# Designing an antibody Fv against a Dysgonomonas DUF2786 protein

The binder covers a mostly helical surface of a DUF2786 domain-containing protein from Dysgonomonas, where leucines lie among basic and acidic side chains.

Target sequence: MTKSDLIRKIKLILKHDNINKAENAGAKQGLEKALEILESNQRDLSGLDELDTTQAKAIAKFAIDFNNMKHNGEFFVALGESIEGKVPDEQFYKKLWKIMDEQNKKS

Starting Fv: VH: QVQLQQPGAELVQPGTSVRLSCKASGYTFTRYDMHWVKQRPGQGLEWIGEIIPEIDKVNYNEKFKTKATLTVDKSSSTAYMQLSSLTSEDSAVYYCTRLDYTTNALDYWGQGTLVTVSA VL: DIQMTQSPASLSASVGETVTITCRASGNINNYLAWYQQKQGKSPQLLVYNANNLADGVPSRFSGSESGTQYSLKINSLQPEDFGSYYCQHSRYSSSTFGSGTKLELK

Computed backbone of the complex, before any changes:
């Protein structure tokens, strides 16, 4: 997916009512940071240490990795489905893990 | 060429309802959100709400939540706003305008519909 | 909700002068701020998006800037066509707020 499509997808996730649930606070913070990273084309890891949770940091790092052309943005689609309640939490973690594992196997 | 076509004027009676239309052309309707904005004579701009065609979601300014109802017809690329229980306070120009996600701004505006609620 | 405080409410200036209009946000809006021009009897037109980017076709005498939660629109060397009303607006996720407006009048 293009960067423009990814930014749009993330903004749609942030418009969903479920983003404001307590269990999604780390996801919300991470997605807000991800937008800053994508819109500025940031390619380094600066600013991640100010995020409150490992989840927020991981989400922000996926945006950095996208700018470095390390993946195609499928992580954000999976995250959005989980927030929207379309995928059970166990299936979300399995899908997310699979995406992260595939990304780590890049030469 | 992006266009948002609105009727120029509506003369309506107090206590009735009116449905304002905004026909979009020149772009993919579902890729952009439609916003509605009120402007009373000599006054500023007031955000009414937005409709997000891709996910069928509406977000309202709390002030307008019981006054306005936003809908779309995706097949005709047309957005609608219904105003209910009209009073003289509803006499205004009503704009439809498109949000672009890349800029996060309202980049194209209709010419506005002047609604006049007769006393 | 985020409040936008726009000032001044009105401003008188001569052709060739430089003017500045400000908006202050009550919280962090991550530069999701736009400026609009509205001439008498016409629809608003986008001037600036994301705090400091000129929309297509907008003359370079217009510029936007930000410092913290304060946002400014500067118009260098006013032209006769620049007189009218100006509005800031934030649009972040599921809500939007316009500033109260600034009427720019010929002195």
């Amino acid at each position: 997916m293009t960067k423009s499509d990814l930014i749009r997808k993330i903004k749609l996730i942030l418009k969903h009512d479920n983003i404001n649930k307590a269990e999604n606070a780390g996801a919300k913070q991470g997605l807000e940071k991800a937008l800053e990273i994508l819109e500025s084309n940031q390619r380094d890891l600066s600013g991640l240490d100010e995020l409150d949770t490992t989840q927020a940091k991981a989400i922000a790092k996926f945006a950095i990795d996208f700018n470095n052309m390390k993946h195609n943005g499928e992580f954000f689609v999976a995250l959005g489905e989980s927030i929207e309640g379309k995928v059970p939490d166990e299936q979300f973690y399995k899908k997310l893990w699979k995406i992260m594992d595939e990304q780590n196997k890049k030469s | 060429q992006v266009q948002l076509q609105q009727p120029g004027a509506e003369l309506v009676q107090p206590g009735t309802s009116v449905r304002l239309s905004c026909k979009a052309s020149g772009y993919t309707f579902t890729r952009y959100d439609m916003h509605w904005v009120k402007q009373r004579p000599g006054q500023g701009l007031e955000w009414i709400g937005e409709i997000i065609p891709e996910i069928d979601k509406v977000n309202y300014n709390e002030k307008f939540k019981t006054k306005a109802t936003l809908t779309v017809d995706k097949s005709s690329s047309t957005a609608y706003m219904q105003l209910s229980s009209l009073t003289s306070e509803d006499s205004a120009v009503y704009y439809c305008t498109r949000l672009d996600y890349t800029t996060n701004a309202l980049d194209y505006w209709g010419q506005g519909t002047l609604v006049t609620v007769s006393a | 909700d985020i409040q936008m405080t726009q000032s001044p409410a009105s401003l008188s200036a001569s052709v060739g002068e430089t003017v500045t209009i400000t908006c202050r946000a009550s919280g962090n809006i991550n530069n999701y701020l736009a400026w609009y021009q509205q001439k008498q009897g016409k629809s608003p037109q986008l001037l600036v998006y994301n705090a400091n980017n000129l929309a297509d076709g907008v003359p370079s005498r217009f510029s936007g800037s930000e410092s913290g939660t304060q946002y400014s629109l500067k118009i260098n060397s006013l032209q006769p066509e620049d007189f009218g009303s100006y509005y800031c607006q934030h649009s972040r996720y599921s809500s939007s707020t316009f500033g109260s407006g600034t009427k720019l009048e010929l002195k």

Residues are numbered sequentially along each chain, not by an antibody scheme, and binder residues are marked VH or VL. Each mutant is compared with its parent, the best design so far. All structures, and each change's effect on binding, are computed rather than measured.

Mutant 1. With VH p.Tyr101Ile and VL p.Asn30His, the Fv is predicted to bind much more weakly. In the parent, VH Tyr101 of CDR-H3 lies against target Arg8, Lys11, Leu12 and Lys15, while VL Asn30 only grazes target Glu36. The mutant has no reliable pose. Isoleucine, branched near its backbone, may fit poorly, though either change could be responsible.

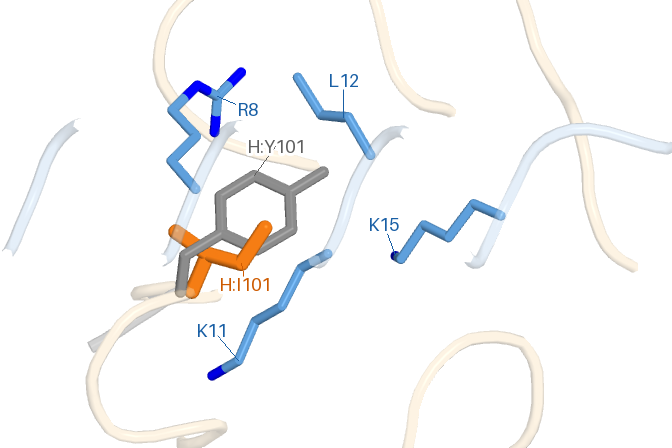
VH p.Tyr101Ile, old side chain gray and new orange, with target Arg8, Lys11, Leu12 and Lys15 in blue. Each close-up shows one of several predicted models, with close polar atoms joined by dashes; the description keeps to bonds found in a majority of the models.

Mutant 2. VH p.Arg31Asp and VL p.Tyr93Thr give much weaker predicted binding. VH Arg31 in CDR-H1 forms a salt bridge with target Asp5 and rests against Arg8; VL Tyr93 in CDR-L3 covers target Leu14 and Glu32. No dependable complex emerges, but aspartate could repel Asp5, and threonine offers less packing surface.

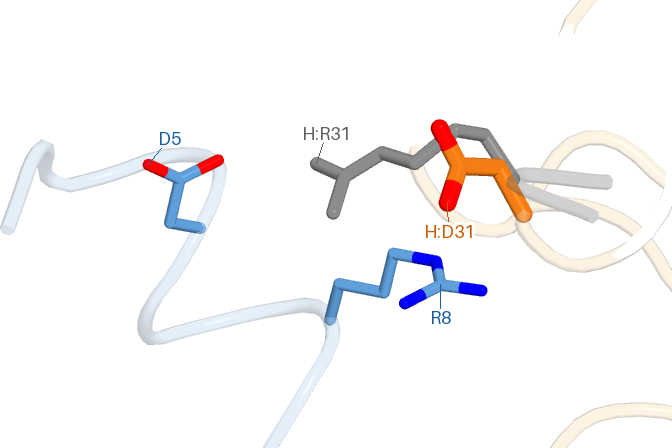
VH p.Arg31Asp beside target Asp5 and Arg8.

Mutant 3. The pairing of VH p.Asp33Thr and VL p.Tyr32Thr is predicted to bind far more weakly. VH Asp33 pairs with target Lys15, and VL Tyr32 in CDR-L1 hydrogen-bonds to target Glu39. Threonine has neither the charge of one nor the reach of the other, perhaps explaining why the mutant cannot be placed with confidence.

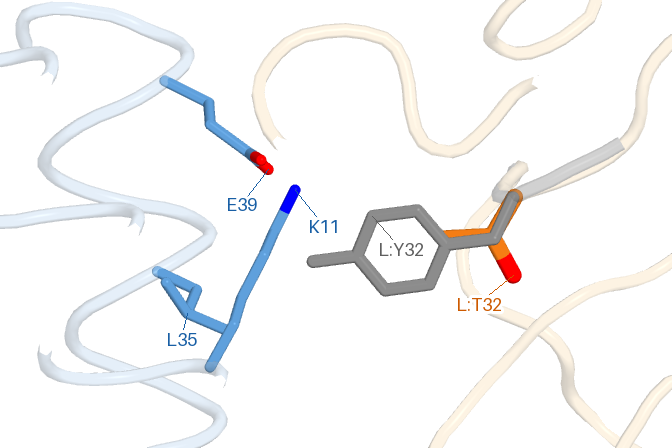
VL p.Tyr32Thr laid onto the parent's pose, with target Lys11, Leu35 and Glu39.

Mutant 4. After VH p.Arg31Ile and VH p.Glu54Asp, predicted binding falls sharply. Both original residues engage target Arg8, VH Glu54 through a salt bridge from CDR-H2. The new arrangement is uncertain; the shorter aspartate may keep the charge yet fall short of its partner.

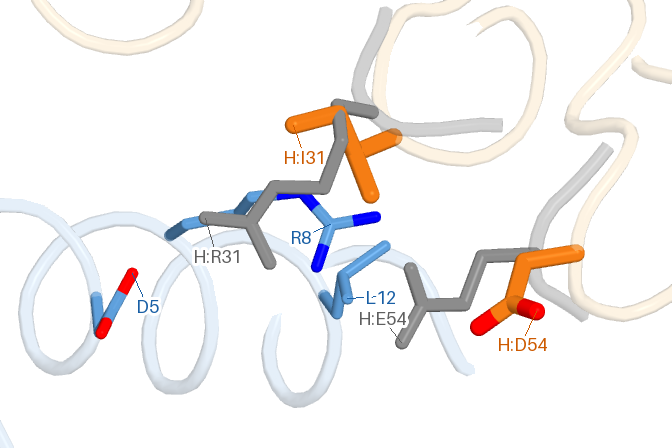
VH p.Arg31Ile and p.Glu54Asp laid onto the parent's pose, with target Asp5, Arg8 and Leu12.

Mutant 5. VH p.Thr102Asp with VL p.Asn30Gly leaves predicted binding about the same. VH Asp102 turns a glancing contact with target Ser4 into a hydrogen bond, while VL Gly30 gives up a faint touch on target Glu36. Both positions seem peripheral, and the parent stays.

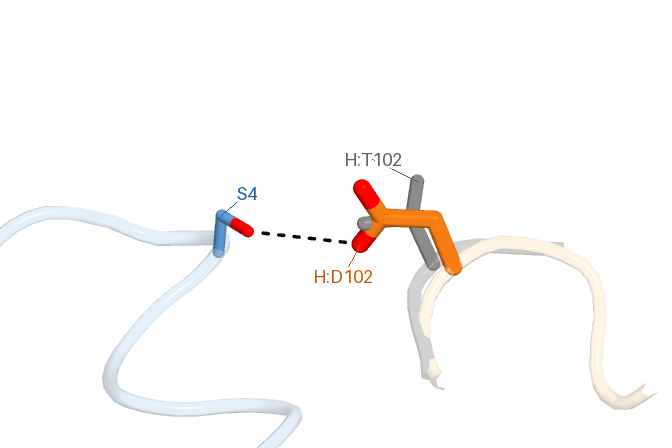
VH p.Thr102Asp beside target Ser4.

Mutant 6. Carrying VH p.Arg31Leu and VL p.Asn30Asp, this mutant is predicted to bind more weakly. Its pose is unresolved, but leucine cannot replace arginine's salt bridge to target Asp5, and the new aspartate may sit unfavorably near target Glu36.

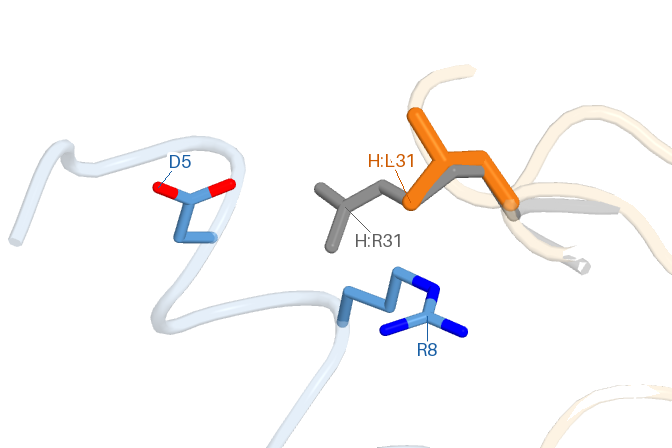
VH p.Arg31Leu laid onto the parent's pose, with target Asp5 and Arg8.

Mutant 7. VH p.Lys57Trp and VL p.Tyr32Val greatly weaken predicted binding. They remove the CDR-H2 charge that pairs with target Asp17 and the hydroxyl that bonds to target Glu39. Either loss could matter, and no trustworthy pose shows what replaces them.

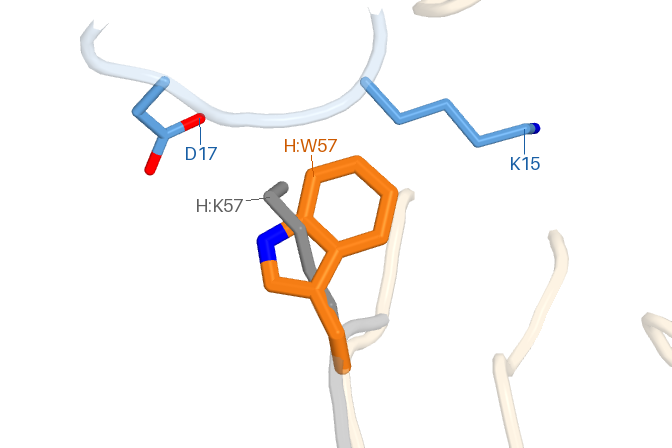
VH p.Lys57Trp laid onto the parent's pose, with target Lys15 and Asp17.

Mutant 8. With VH p.Tyr101Leu and VL p.Tyr93Asn, the Fv is predicted to bind about as tightly as its parent. VH Leu101 preserves tyrosine's packing and its backbone hydrogen bond to target Lys11, so a ring appears unnecessary here. VL Asn93 loses packing but keeps the backbone bond to target Lys15, which VH Ile55 now also touches. Neither change is kept.

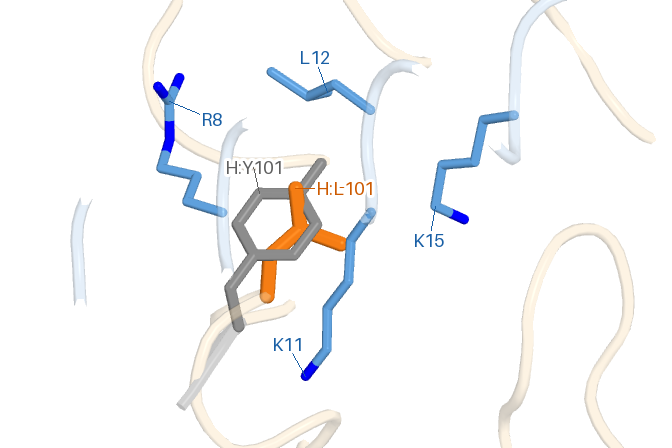
VH p.Tyr101Leu among target Arg8, Lys11, Leu12 and Lys15.

Mutant 9. Combining VH p.Tyr101Gln with VL p.Tyr32Glu makes predicted binding much weaker. No convincing pose is found. Polar glutamine may be a poor match for target Leu12 and the hydrocarbon stems of the neighboring basic residues, while glutamate could repel target Glu39, formerly a hydrogen-bond partner.

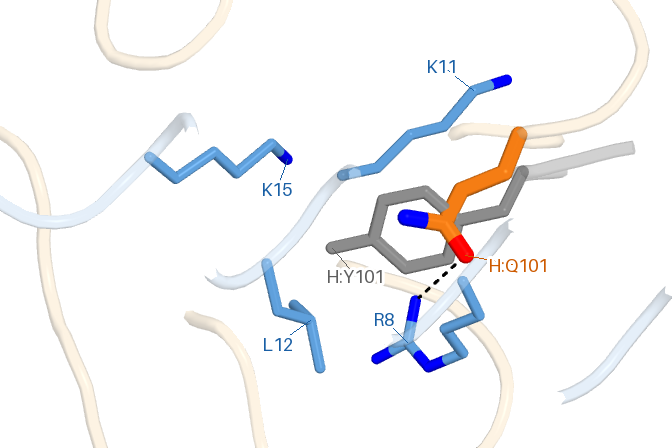
VH p.Tyr101Gln among target Arg8, Lys11, Leu12 and Lys15.

Mutant 10. VL p.Ser91His and VL p.Arg92Lys, both in CDR-L3, yield an Fv predicted to bind more tightly. Histidine brushes target Lys15 where serine had no steady contact, while arginine's salt bridge to target Glu32 dwindles to a light touch from lysine. VH Lys57 gains packing against target Lys15 and His16, so the benefit may be indirect. This becomes the parent.

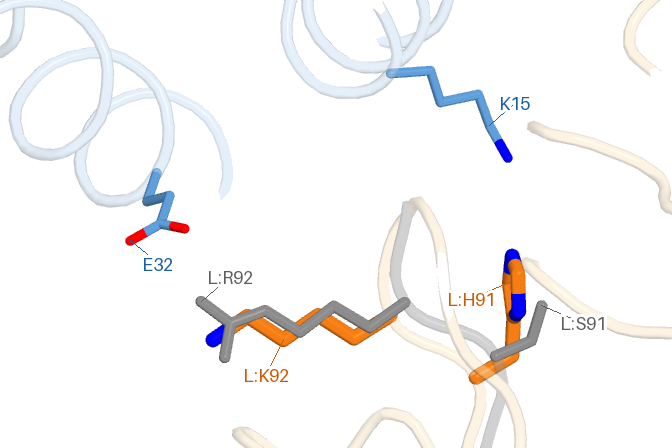
VL p.Ser91His and p.Arg92Lys with target Lys15 and Glu32.

Mutant 11. Given VH p.Arg31Trp and VH p.Tyr101Gln, the Fv is predicted to bind far more weakly. Both replaced residues lean on target Arg8, and the mutant has no settled pose. Glutamine again accompanies a large loss, though never as the only change.

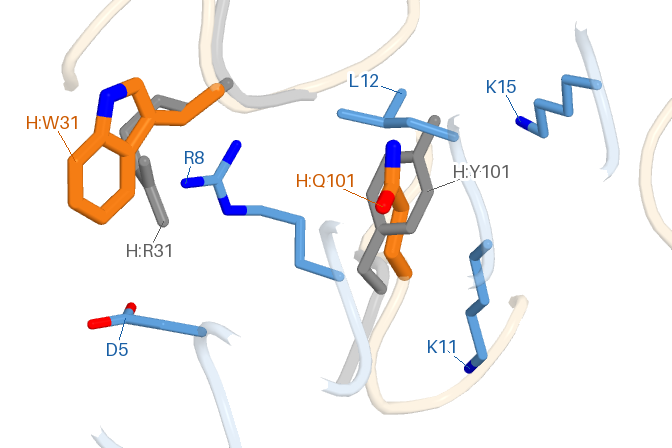
VH p.Arg31Trp and p.Tyr101Gln with target Asp5, Arg8, Lys11, Leu12 and Lys15.

Mutant 12. VH p.Val58Ile and VL p.Tyr93Trp tighten predicted binding. Like tyrosine, VL Trp93 covers target Leu14 and Leu35, but it also lies against Lys11 and Lys15 and hydrogen-bonds to Glu32. The larger ring plausibly helps, although VH Ile58, with no steady target contact, could act indirectly. Elsewhere, VH Glu54 gains packing on target Leu12 and CDR-L1 loses some contact. Both changes carry forward.

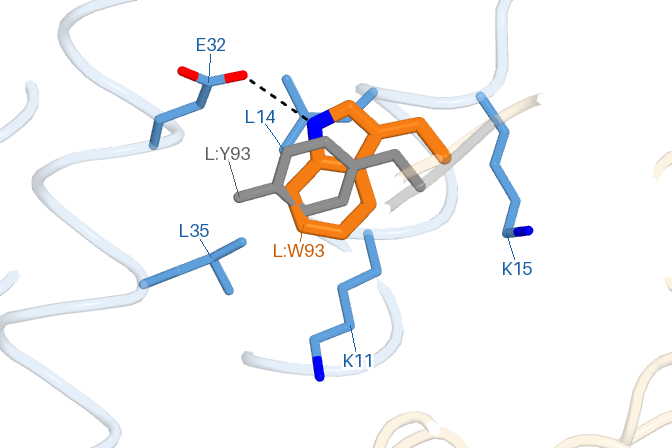
VL p.Tyr93Trp with target Lys11, Leu14, Lys15, Glu32 and Leu35.

Mutant 13. The Fv with VH p.Glu50Asp and VL p.Asn31Leu is predicted to bind more tightly. Shortening VH Glu50 removes its salt bridge to target Lys15, and VL position 31 has no steady contact before or after. Contacts shift elsewhere: VH Ile55 meets target Lys15 and VL Tyr32 meets target Lys11, while VH Arg31 loses its bridge to target Asp5. These trades do not clearly explain the gain. Both changes are kept.

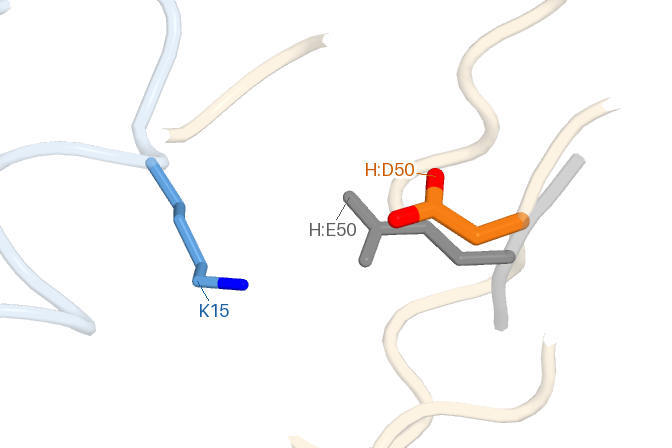
VH p.Glu50Asp with target Lys15.

Mutant 14. VH p.Thr30Asp plus VH p.Lys57Tyr lowers predicted binding greatly. VH position 30 still only skims target Arg8. VH Tyr57 lies against target His16 and Asp17 and bonds to the latter's backbone, but lysine's salt bridge is gone, as is the bond from VL Tyr32 to target Glu39. The new contacts apparently cannot compensate.

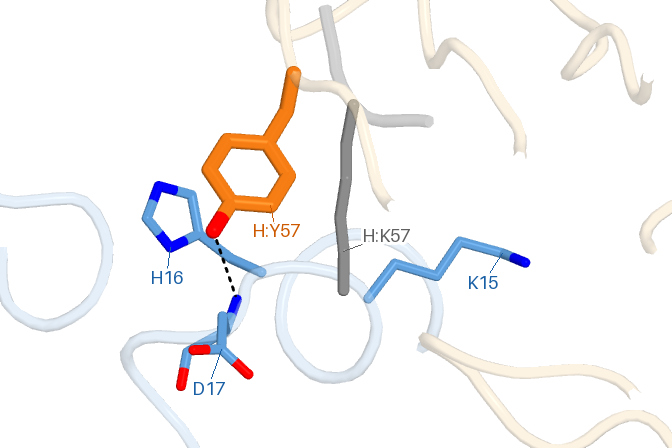
VH p.Lys57Tyr with target Lys15, His16 and Asp17.

Mutant 15. With VH p.Ile52Gln and VL p.Tyr32Asn, much weaker binding is predicted. VH Ile52 rests on target Lys15, and VL Tyr32 spans target Lys11 and Glu39. The mutant's placement is uncertain, but glutamine may pack less well and asparagine is probably too short.

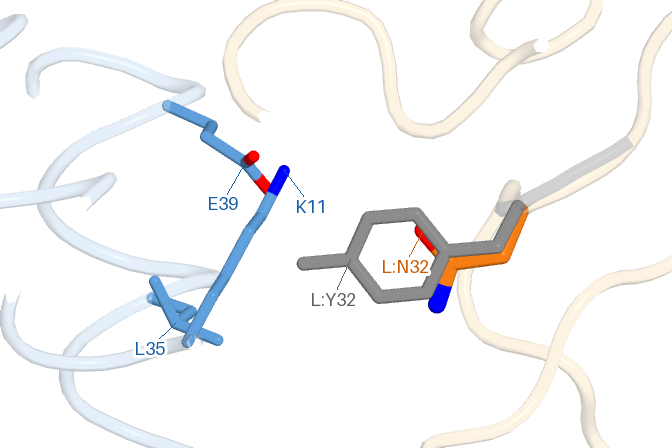
VL p.Tyr32Asn laid onto the parent's pose, with target Lys11, Leu35 and Glu39.

Mutant 13 is the best design overall, with a confidently modelled interface, and is predicted to bind far more tightly than the start. It carries VH p.Glu50Asp and p.Val58Ile, and VL p.Asn31Leu, p.Ser91His, p.Arg92Lys and p.Tyr93Trp.

Final Fv: VH: QVQLQQPGAELVQPGTSVRLSCKASGYTFTRYDMHWVKQRPGQGLEWIGDIIPEIDKINYNEKFKTKATLTVDKSSSTAYMQLSSLTSEDSAVYYCTRLDYTTNALDYWGQGTLVTVSA VL: DIQMTQSPASLSASVGETVTITCRASGNINLYLAWYQQKQGKSPQLLVYNANNLADGVPSRFSGSESGTQYSLKINSLQPEDFGSYYCQHHKWSSSTFGSGTKLELK

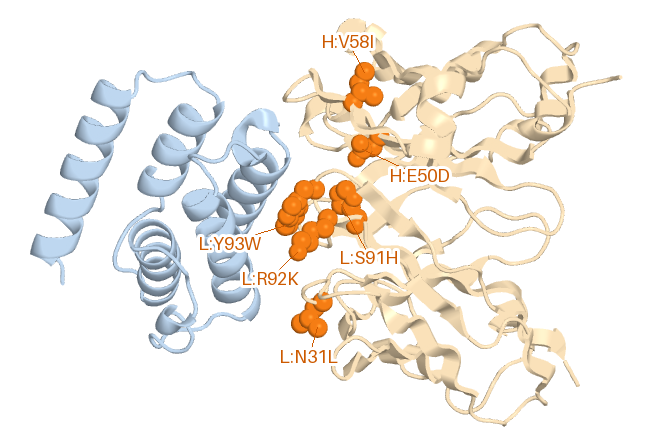
The final complex, target pale blue and binder pale orange, with side chains that differ from the start as orange spheres.

Because changes come in pairs, preferences at single positions are inferences. The predictions favor broad packing over the target's leucines and lysine stems, with tyrosine or leucine at VH 101 and tryptophan at VL 93. They favor surrounding target Lys15 with acidic VH Asp33, nonpolar VH Ile52 and Ile55, and hydrogen-bonding VL His91. Around this center, they favor VH Arg31 and Glu54 at target Arg8, positive VH Lys57 at target Asp17, and the long reach of VL Tyr32 to target Glu39. They disfavor glutamine or isoleucine at VH 101, aromatic residues at VH 57, smaller residues at VL 32, and replacing VH Arg31.